# Side-chain requirements of a minibinder against a Segatella DUF4861 protein

A binder at this site had to satisfy the backbone hydrogen-bonding groups of an exposed β-strand, cover a sheet of aliphatic and aromatic side chains, and accommodate a rim of charged residues. The target was a DUF4861 family protein from Segatella, possibly a single domain of it, and the binder had 68 residues.

Target sequence: AIVEVEDKGWVPAEGLMPVNVVIRYTVYAGHRDFDVQARFSRTPVDFPTYRFATGLINVKGSEEFGCENARGCWGSDWPTGKDDGQHKLETVGLGIYVPGEYLVSEEKATKDDYTNVVKPVDGVINYKLAYTSANENFGFKDKEAWFAWLRNWSRRQAEPLKVSFKRETK

Starting binder: GWVTFRTLDELRDYFAQQDDPERLRRLYRVIATHLRAAQGYRDGRRPLNEPNFTYRVAIGDNPEDLLQ

The predicted pose of the binder on its target:
Amino acid sequence: AIVEVEDKGWVPAEGLMPVNVVIRYTVYAGHRDFDVQARFSRTPVDFPTYRFATGLINVKGSEEFGCENARGCWGSDWPTGKDDGQHKLETVGLGIYVPGEYLVSEEKATKDDYTNVVKPVDGVINYKLAYTSANENFGFKDKEAWFAWLRNWSRRQAEPLKVSFKRETK
Amino acid sequence: GWVTFRTLDELRDYFAQQDDPERLRRLYRVIATHLRAAQGYRDGRRPLNEPNFTYRVAIGDNPEDLLQ
């Protein structure tokens, strides 16, 4: 499945020329991770004139994971983003991997988020997200398993740089 | 094969109608949580506006086929 999220003529901050942005989220069958590509057009997006951020939300009761180029967390989040009186808190794990060529800094975690400052290369930022829920049949049931998966996942992104096999359908 | 929506709620509802709801629920959750976090420029300057997104969606097992 593919979802593209688009805004045309976005002005990211005062005094900047407008840009067109498309964020493409791609998932392959059988994969837990998601390929993310942000593509900018209309105006060159030179760092540090343009400063972009990506990252993860912080979750309730969160525990943090980190290693080179990767961050993650484990905690609770509402399925609809808020307490709507109709859903229970869901135990979730989140992950992000940002290749070094796009990564400017990993900001200190706040109660609200884990922010990564990023820069485009040739108008593009390519990175990955990962998600799990303890309520899924295929989900991770505890933090330790999730963080171990994230560590392996991040190592795999750094090593194969050529032709990568994330999951085969055998 | 592409369908366009103007809101995350429409995207969620569309995904709930499809044959592979668990994978698509994960994709919805990733996008929704990522957009709550990823807000573009965040140094000490006031942002002029938030992005106003539209959503284009293609569903299938093999993303390469969807891009042809």
């Amino acid at each position: 499945a593919i979802v593209e999220v688009e805004d045309k003529g976005w002005v990211p901050a005062e005094g900047l020329m407008p840009v067109n942005v498309v964020i493409r989220y791609t998932v392959y069958a059988g994969h837990r991770d998601f390929d993310v590509q942000a593509r900018f057009s209309r105006t060159p997006v030179d760092f540090p004139t343009y400063r972009f951020a990506t990252g993860l939300i912080n979750v309730k009761g969160s525990e943090e994971f980190g290693c080179e180029n990767a961050r993650g967390c484990w905690g609770s989040d509402w399925p609809t983003g808020k307490d709507d009186g109709q859903h229970k808190l869901e135990t979730v794990g989140l992950g992000i991997y940002v290749p070094g060529e796009y990564l400017v800094s990993e900001e200190k975690a706040t109660k609200d988020d884990y922010t990564n400052v990023v820069k485009p290369v040739d108008g593009v930022i390519n990175y990955k997200l990962a998600y799990t829920s303890a309520n899924e049949n295929f989900g991770f049931k505890d933090k330790e398993a999730w963080f171990a998966w994230l560590r392996n996942w991040s190592r795999r992104q750094a090593e194969p740089l050529k032709v990568s096999f994330k999951r085969e359908t055998k | 094969g592409w369908v366009t929506f103007r809101t995350l709620d429409e995207l969620r509802d569309y995904f709930a109608q499809q044959d592979d709801p668990e994978r698509l629920r994960r994709l919805y959750r990733v996008i929704a949580t990522h957009l709550r976090a990823a807000q573009g420029y965040r140094d000490g300057r006031r942002p002029l506006n938030e992005p106003n997104f539209t959503y284009r969606v293609a569903i299938g097992d093999n993303p390469e086929d969807l891009l042809q």

All structures and binding effects described here were computed estimates, which only experiments could confirm.

In the starting model, binder residues 54 to 58 paired with the target strand running from Ile2 to Glu6. The binder's second helix lay across the sheet, and a loop following it reached toward target Trp10. Each step introduced several replacements into the best design so far, called the parent sequence.

## The second helix and its surroundings

Step 1 changed binder Leu27 to Tyr and Leu35 to Phe, and computed binding went down. Tyr27 kept the leucine's contacts with target Val3 and Phe34 and added hydrogen bonds to the backbone of target Ala1 and Val27. Phe35 left target Val5 for a hydrophobic patch around Ile23 and Phe40. Meanwhile binder Leu11 and Phe15 lost target Val3, suggesting that the rings were accommodated at the expense of existing packing.

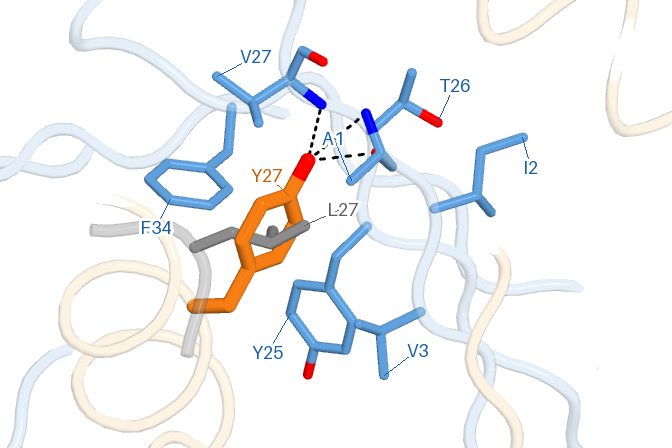
Binder Leu27 to Tyr near target Ala1, Val3, Val27 and Phe34, with the old side chain gray, the new one orange and target residues blue. Throughout, dashed lines are the polar contacts of just the one model drawn; the text counts only contacts that most of the models share.

In step 2, binder Leu11 to Arg, Tyr55 to Phe and Leu67 to Pro ranked far lower, with no reliable bound structure. The original residues had rested against target Val3, Val5, and Ile2 with Arg24, respectively. A charge in a nonpolar contact or a proline in a helix could each have been disruptive, but their effects were not separated.

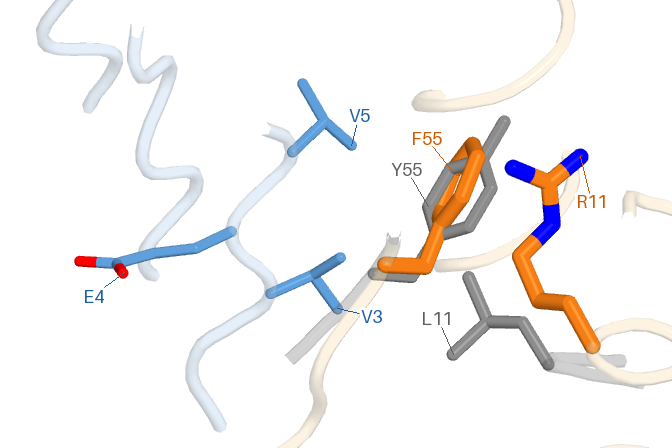
Binder Tyr55 to Phe and Leu11 to Arg beside target Val3, Glu4 and Val5.

Step 3, binder Leu27 to Val with Leu35 to Tyr, left computed binding about level, and the parent sequence was retained. The shorter Val27 reached target Phe34 but not Val3, and Tyr35 found no stable partner. Binder Arg26 gained hydrogen bonds to the backbone of target Arg32 and Tyr131, perhaps offsetting the lost packing.

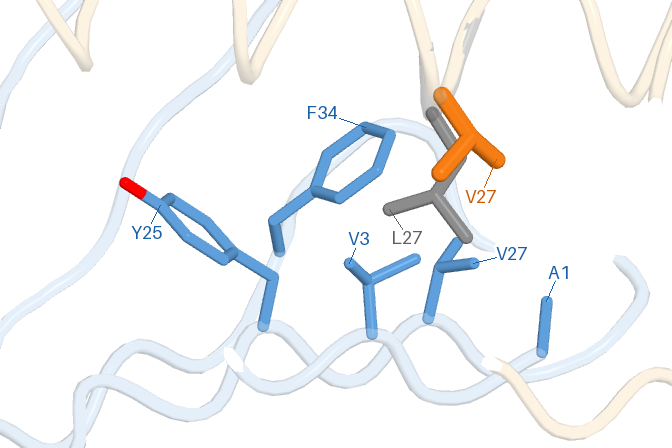
Binder Leu27 to Val near target Val3, Tyr25 and Phe34.

Binder Arg29 to Ser and Pro47 to Asn, in step 4, also ranked about the same and were not adopted. Ser29 gave up a salt bridge to target Asp77 and a hydrogen bond to Tyr131, but still bonded to the backbone of Pro79. Asn47 gained a hydrogen bond to the backbone of target Pro12. The salt bridge thus appeared dispensable, at least in this combination.

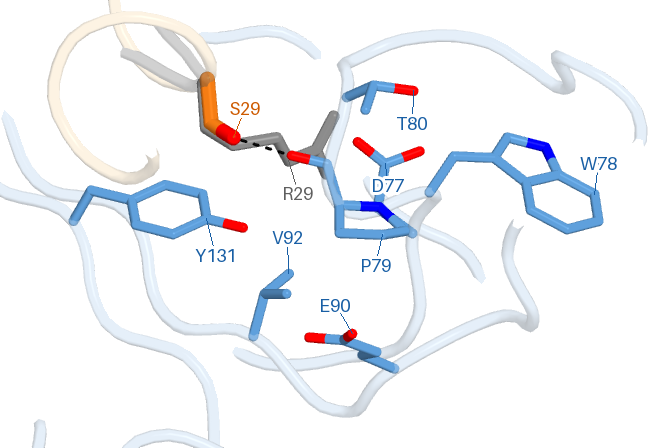
Binder Arg29 to Ser near target Asp77, Pro79 and Tyr131.

## The long loop and the outer contacts

Step 5 replaced binder Asn49 with Arg and Asn52 with Lys, and the modelled interface improved. Asn49 had only grazed the target, whereas Arg49 lay against Val11 and Ala13 and made backbone hydrogen bonds with Trp10 and Pro12. Lys52 preserved the backbone bond to target Asp7. Closer seating of the loop was a plausible cause, and added positive charge may have suited this acidic neighbourhood. The variant became the parent sequence.

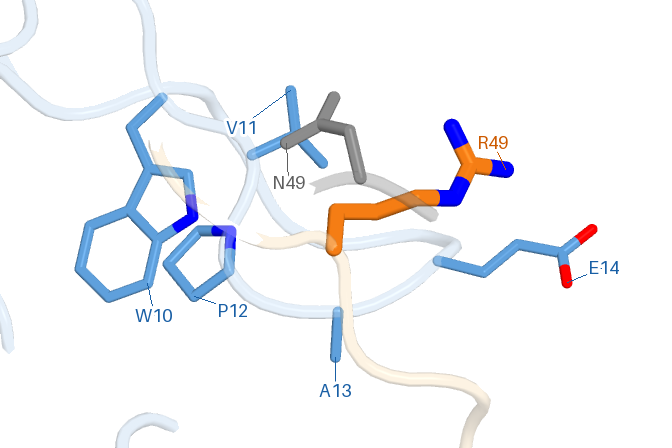
Binder Asn49 to Arg alongside target Trp10, Val11, Pro12 and Ala13.

With binder Tyr41 to Asp and Glu64 to Ala, the step 6 variant was predicted to bind worse. Tyr41 had covered target Phe52, Ala53 and Val117, while Glu64 had touched and hydrogen-bonded to target Tyr28. Neither shorter residue held a lasting contact, so the loss of either anchor could have been responsible.

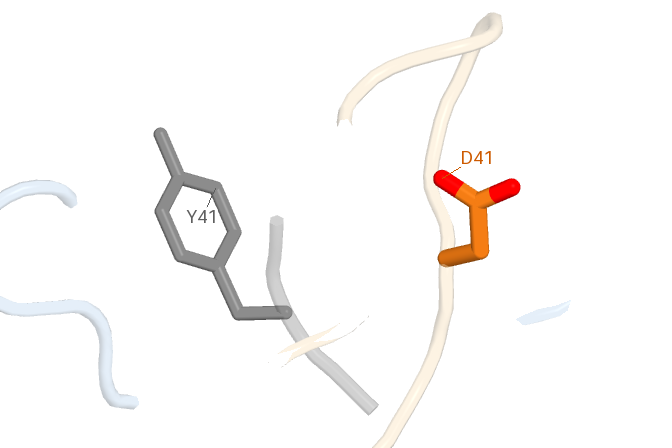
Binder Tyr41 to Asp, with the old binder laid onto the new pose and no target residue close enough to be drawn.

Step 7 combined binder Leu11 to Trp, Tyr55 to Trp and Glu64 to Leu, and computed binding fell sharply. No dependable pose remained to inspect. The indoles may have crowded the contacts with target Val3 and Val5, and leucine could not have reproduced the side-chain hydrogen bond to target Tyr28.

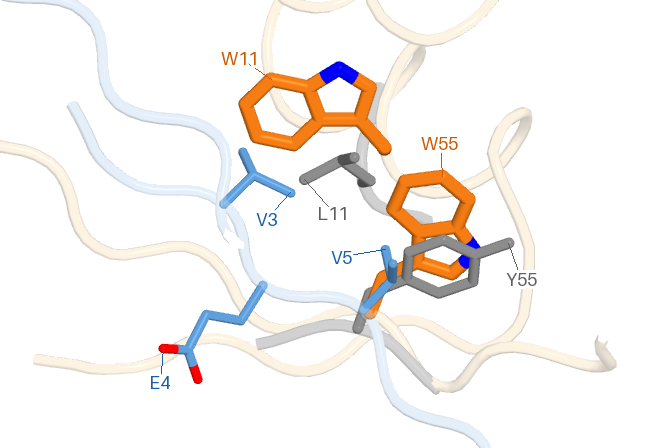
Binder Tyr55 to Trp and Leu11 to Trp beside target Val3, Glu4 and Val5.

## The helix face and its flanks

In step 8, binder Val30 to Ala, His34 to Ser and Gln39 to Leu were together expected to enhance affinity. Ala30 lost target Tyr131, and Ser34 gave up the histidine's hydrogen bonds to target Tyr25, Thr54 and Tyr127. However, Leu39 met target Ile23 and Phe40, where glutamine had lacked a steady partner, and binder Thr33 gained backbone pairing with target Ile57. Smaller side chains may have let the helix settle closer while leucine buried nonpolar surface. All three were carried forward.

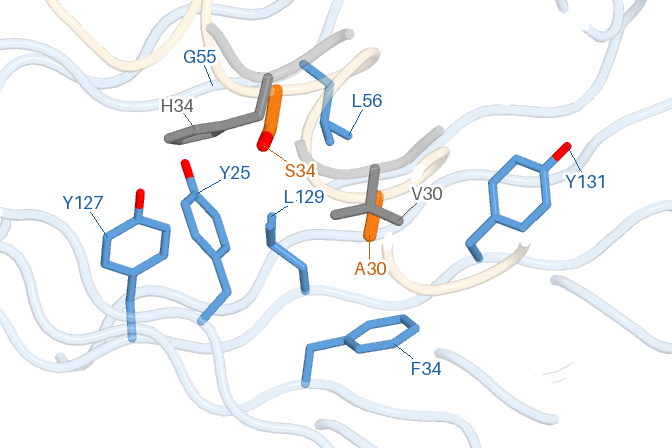
Binder His34 to Ser and Val30 to Ala facing target Tyr25, Phe34, Tyr127, Leu129 and Tyr131.

Step 9 introduced binder Leu24 to Ile, Ala37 to Gln and Ala58 to Lys; the design ranked far lower and could not be placed with confidence. Previously, Leu24 had skimmed target Ala1, Ala37 had touched Gly55, and Ala58 had paired with the backbone of Ile2. These contacts did not identify the cause.

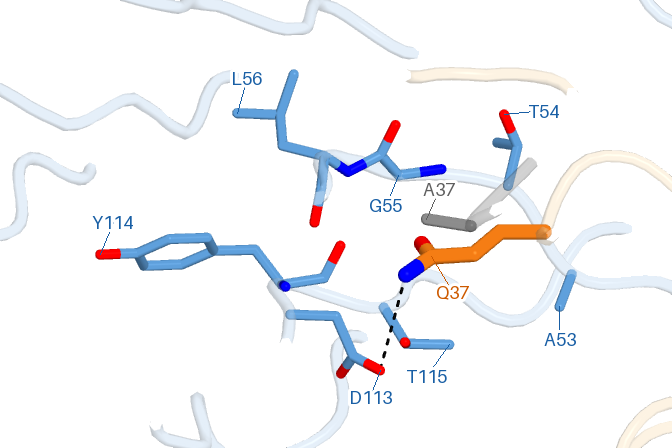
Binder Ala37 to Gln near target Gly55, Leu56 and Asp113.

The modelled interface deteriorated in step 10, on changing binder Ala30 to Ser, Arg49 to Tyr and Glu50 to Asp. Ser30 lost target Leu129, and Tyr49 lost the backbone pairing with Pro12 despite touching Ala13 and Glu14. Position 50 remained marginal. A hydroxyl on the nonpolar sheet or a less well anchored loop might have explained the decline.

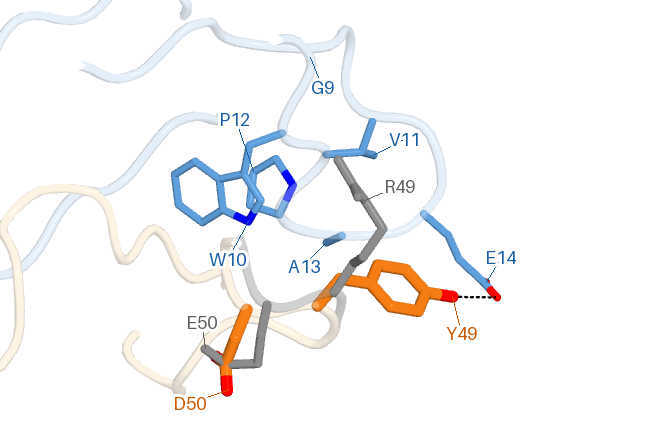
Binder Arg49 to Tyr and Glu50 to Asp alongside target Trp10, Pro12 and Glu14.

Step 11 paired binder Arg23 to Tyr with Ala37 to Gln, and computed binding went up. Tyr23 kept target Val27 but released Ala29. Gln37 extended the alanine's contact with target Gly55 to Leu56, Ile57 and Asp113, a mixed surface plausibly suited to a long, neutral, polar side chain. Both entered the parent sequence, and glutamine alone was therefore unlikely to explain step 9.

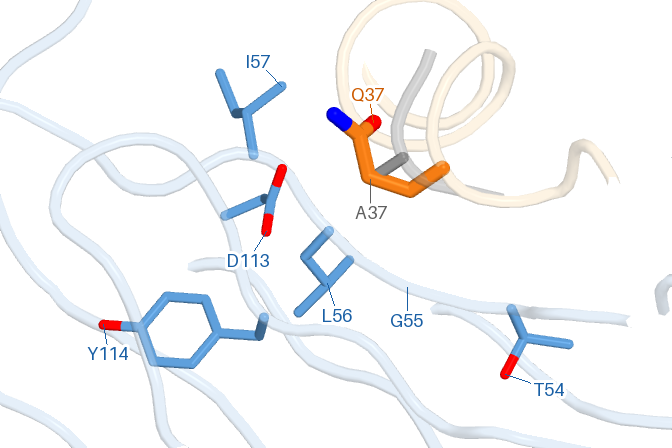
Binder Ala37 to Gln beside target Gly55, Leu56, Ile57 and Asp113.

## The end of the second helix and the adjoining loop

For step 12, binder Leu35 to Phe and Arg36 to Phe were expected to reduce affinity. Phe35 moved from target Val5 to the Ala53 to Leu56 strand, and Phe36 reached the Ile23 and Phe40 patch, whereas the arginine had held no stable contact. Binder Thr33 lost its packing against target Ile57, and binder Gln37 left target Gly55 and Leu56. The segment appeared to have shifted, trading away its earlier fit.

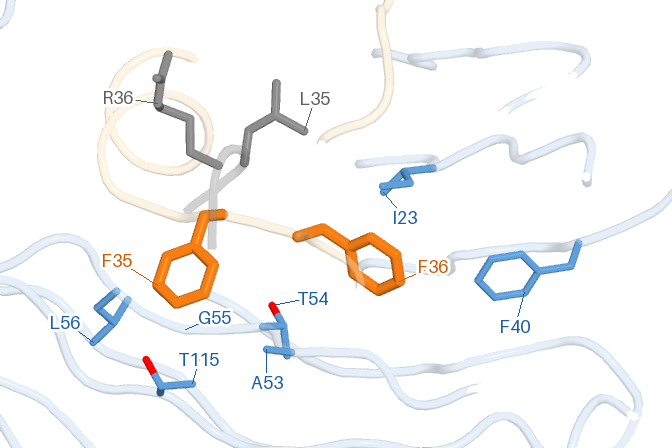
Binder Leu35 to Phe and Arg36 to Phe near target Ile23, Phe40, Thr54 and Leu56.

Step 13 combined binder Ala30 to Val with Leu35 to Phe and Arg36 to Phe, and likewise ranked below the parent sequence. Val30 recovered target Leu129 and Tyr131, but the rings occupied much the same sites as in step 12. Binder Thr33 again lost its packing on target Ile57, so the larger residue at 30 apparently did not reverse the shift.

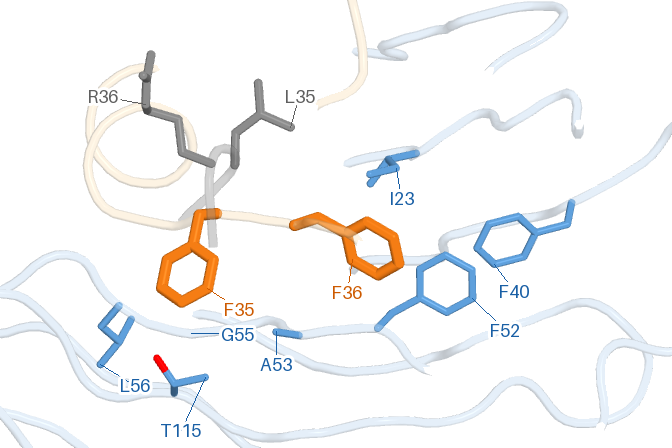
Binder Leu35 to Phe and Arg36 to Phe near target Ile23, Phe40, Phe52 and Gly55.

In step 14, binder Arg36 to Phe and Glu50 to Thr lowered computed binding. Phe36 entered the same hydrophobic patch, while Thr50, like the glutamate, only brushed target Trp10. Even the unchanged binder Leu35 moved from target Val5 to Ala53 and Thr54, suggesting that one ring could pull the segment out of place.

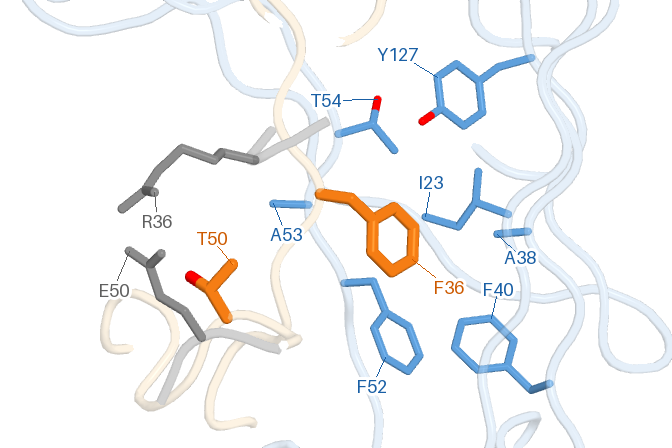
Binder Arg36 to Phe and Glu50 to Thr, with the old binder laid onto the new pose, near target Ile23, Phe40 and Phe52.

Step 15, binder Leu35 to Phe with Glu50 to Thr, was predicted to bind worse. Phe35 again exchanged target Val5 for the strand around Thr54, and Thr50 stayed peripheral. Binder Thr33 and Gln37 lost their packing on target Ile57 and Gly55, respectively. This recurring rearrangement implicated the phenylalanines, although neither was tested alone.

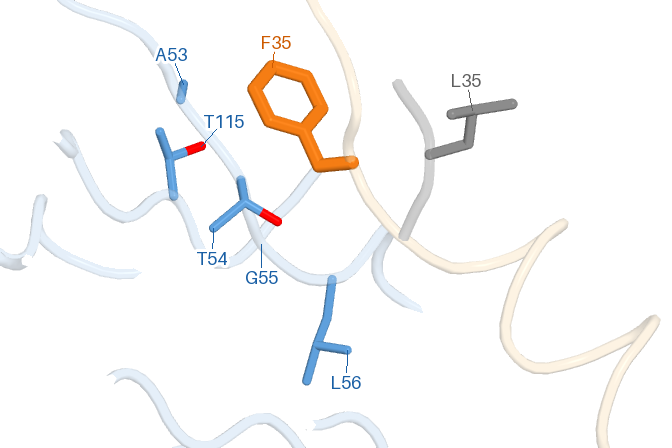
Binder Leu35 to Phe, with the old binder laid onto the new pose, near target Ala53, Thr54 and Gly55.

Step 16 changed binder Leu11 to Phe, Gly40 to Gln and Arg46 to Leu, and the modelled interface deteriorated severely, leaving no trustworthy pose. Leucine could not retain the salt bridge from Arg46 to target Asp113. Glutamine may also have restricted the loop near target Arg51 and Phe52, and phenylalanine may have crowded target Val3.

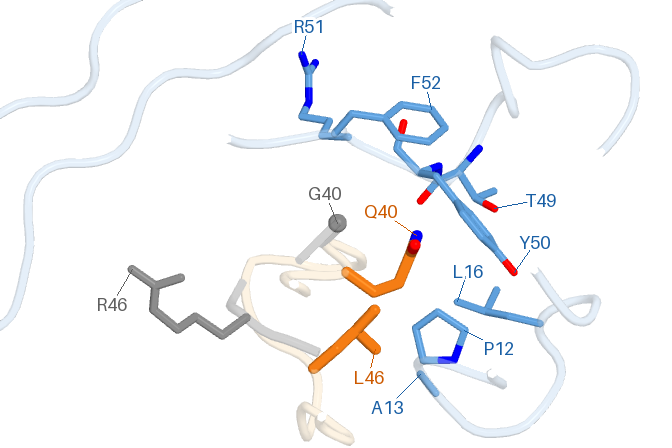
Binder Gly40 to Gln and Arg46 to Leu, with the variant laid onto the earlier design's pose, near target Pro12, Arg51 and Phe52.

## The interface as a whole

The best design came from step 11. It ranked far higher than the start and had a confidently predicted interface. It carried Tyr23, Ala30, Ser34, Gln37, Leu39, Arg49 and Lys52, all introduced in groups, so their individual contributions remained unresolved.

Final binder: GWVTFRTLDELRDYFAQQDDPEYLRRLYRAIATSLRQALGYRDGRRPLREPKFTYRVAIGDNPEDLLQ

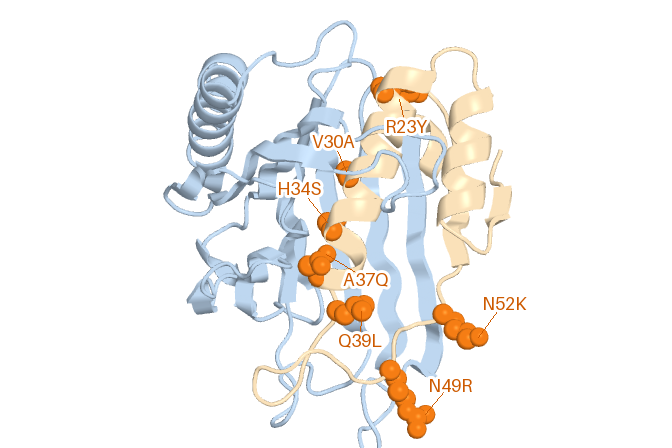
The final complex, with the target pale blue, the binder pale orange and side chains differing from the start as orange spheres.

The predictions favored a binder that kept its strand paired with target Ile2 to Glu6 and covered target Val3 and Val5 with binder Leu11, Phe15, Leu27, Ile31, Leu35 and Tyr55. Along the helix, they favored small residues at 30 and 34 over target Phe34 and Leu129, glutamine at 37 beside target Gly55 to Ile57, and tyrosine at 23 against target Val27. In the loop, the preferred combination held a nonpolar Leu39, which ended against target Trp10, and basic residues at 49 and 52, bound through the backbone near target Asp7 to Pro12. Binder Tyr41, Arg46 and Glu64 supplied outer contacts that seemed worth preserving.

The predictions disfavored combinations that put charged or aromatic residues at binder position 11, altered Tyr55, or removed those outer contacts. They also disfavored every design with phenylalanine at 35 or 36, where new hydrophobic contacts repeatedly came at the cost of established ones.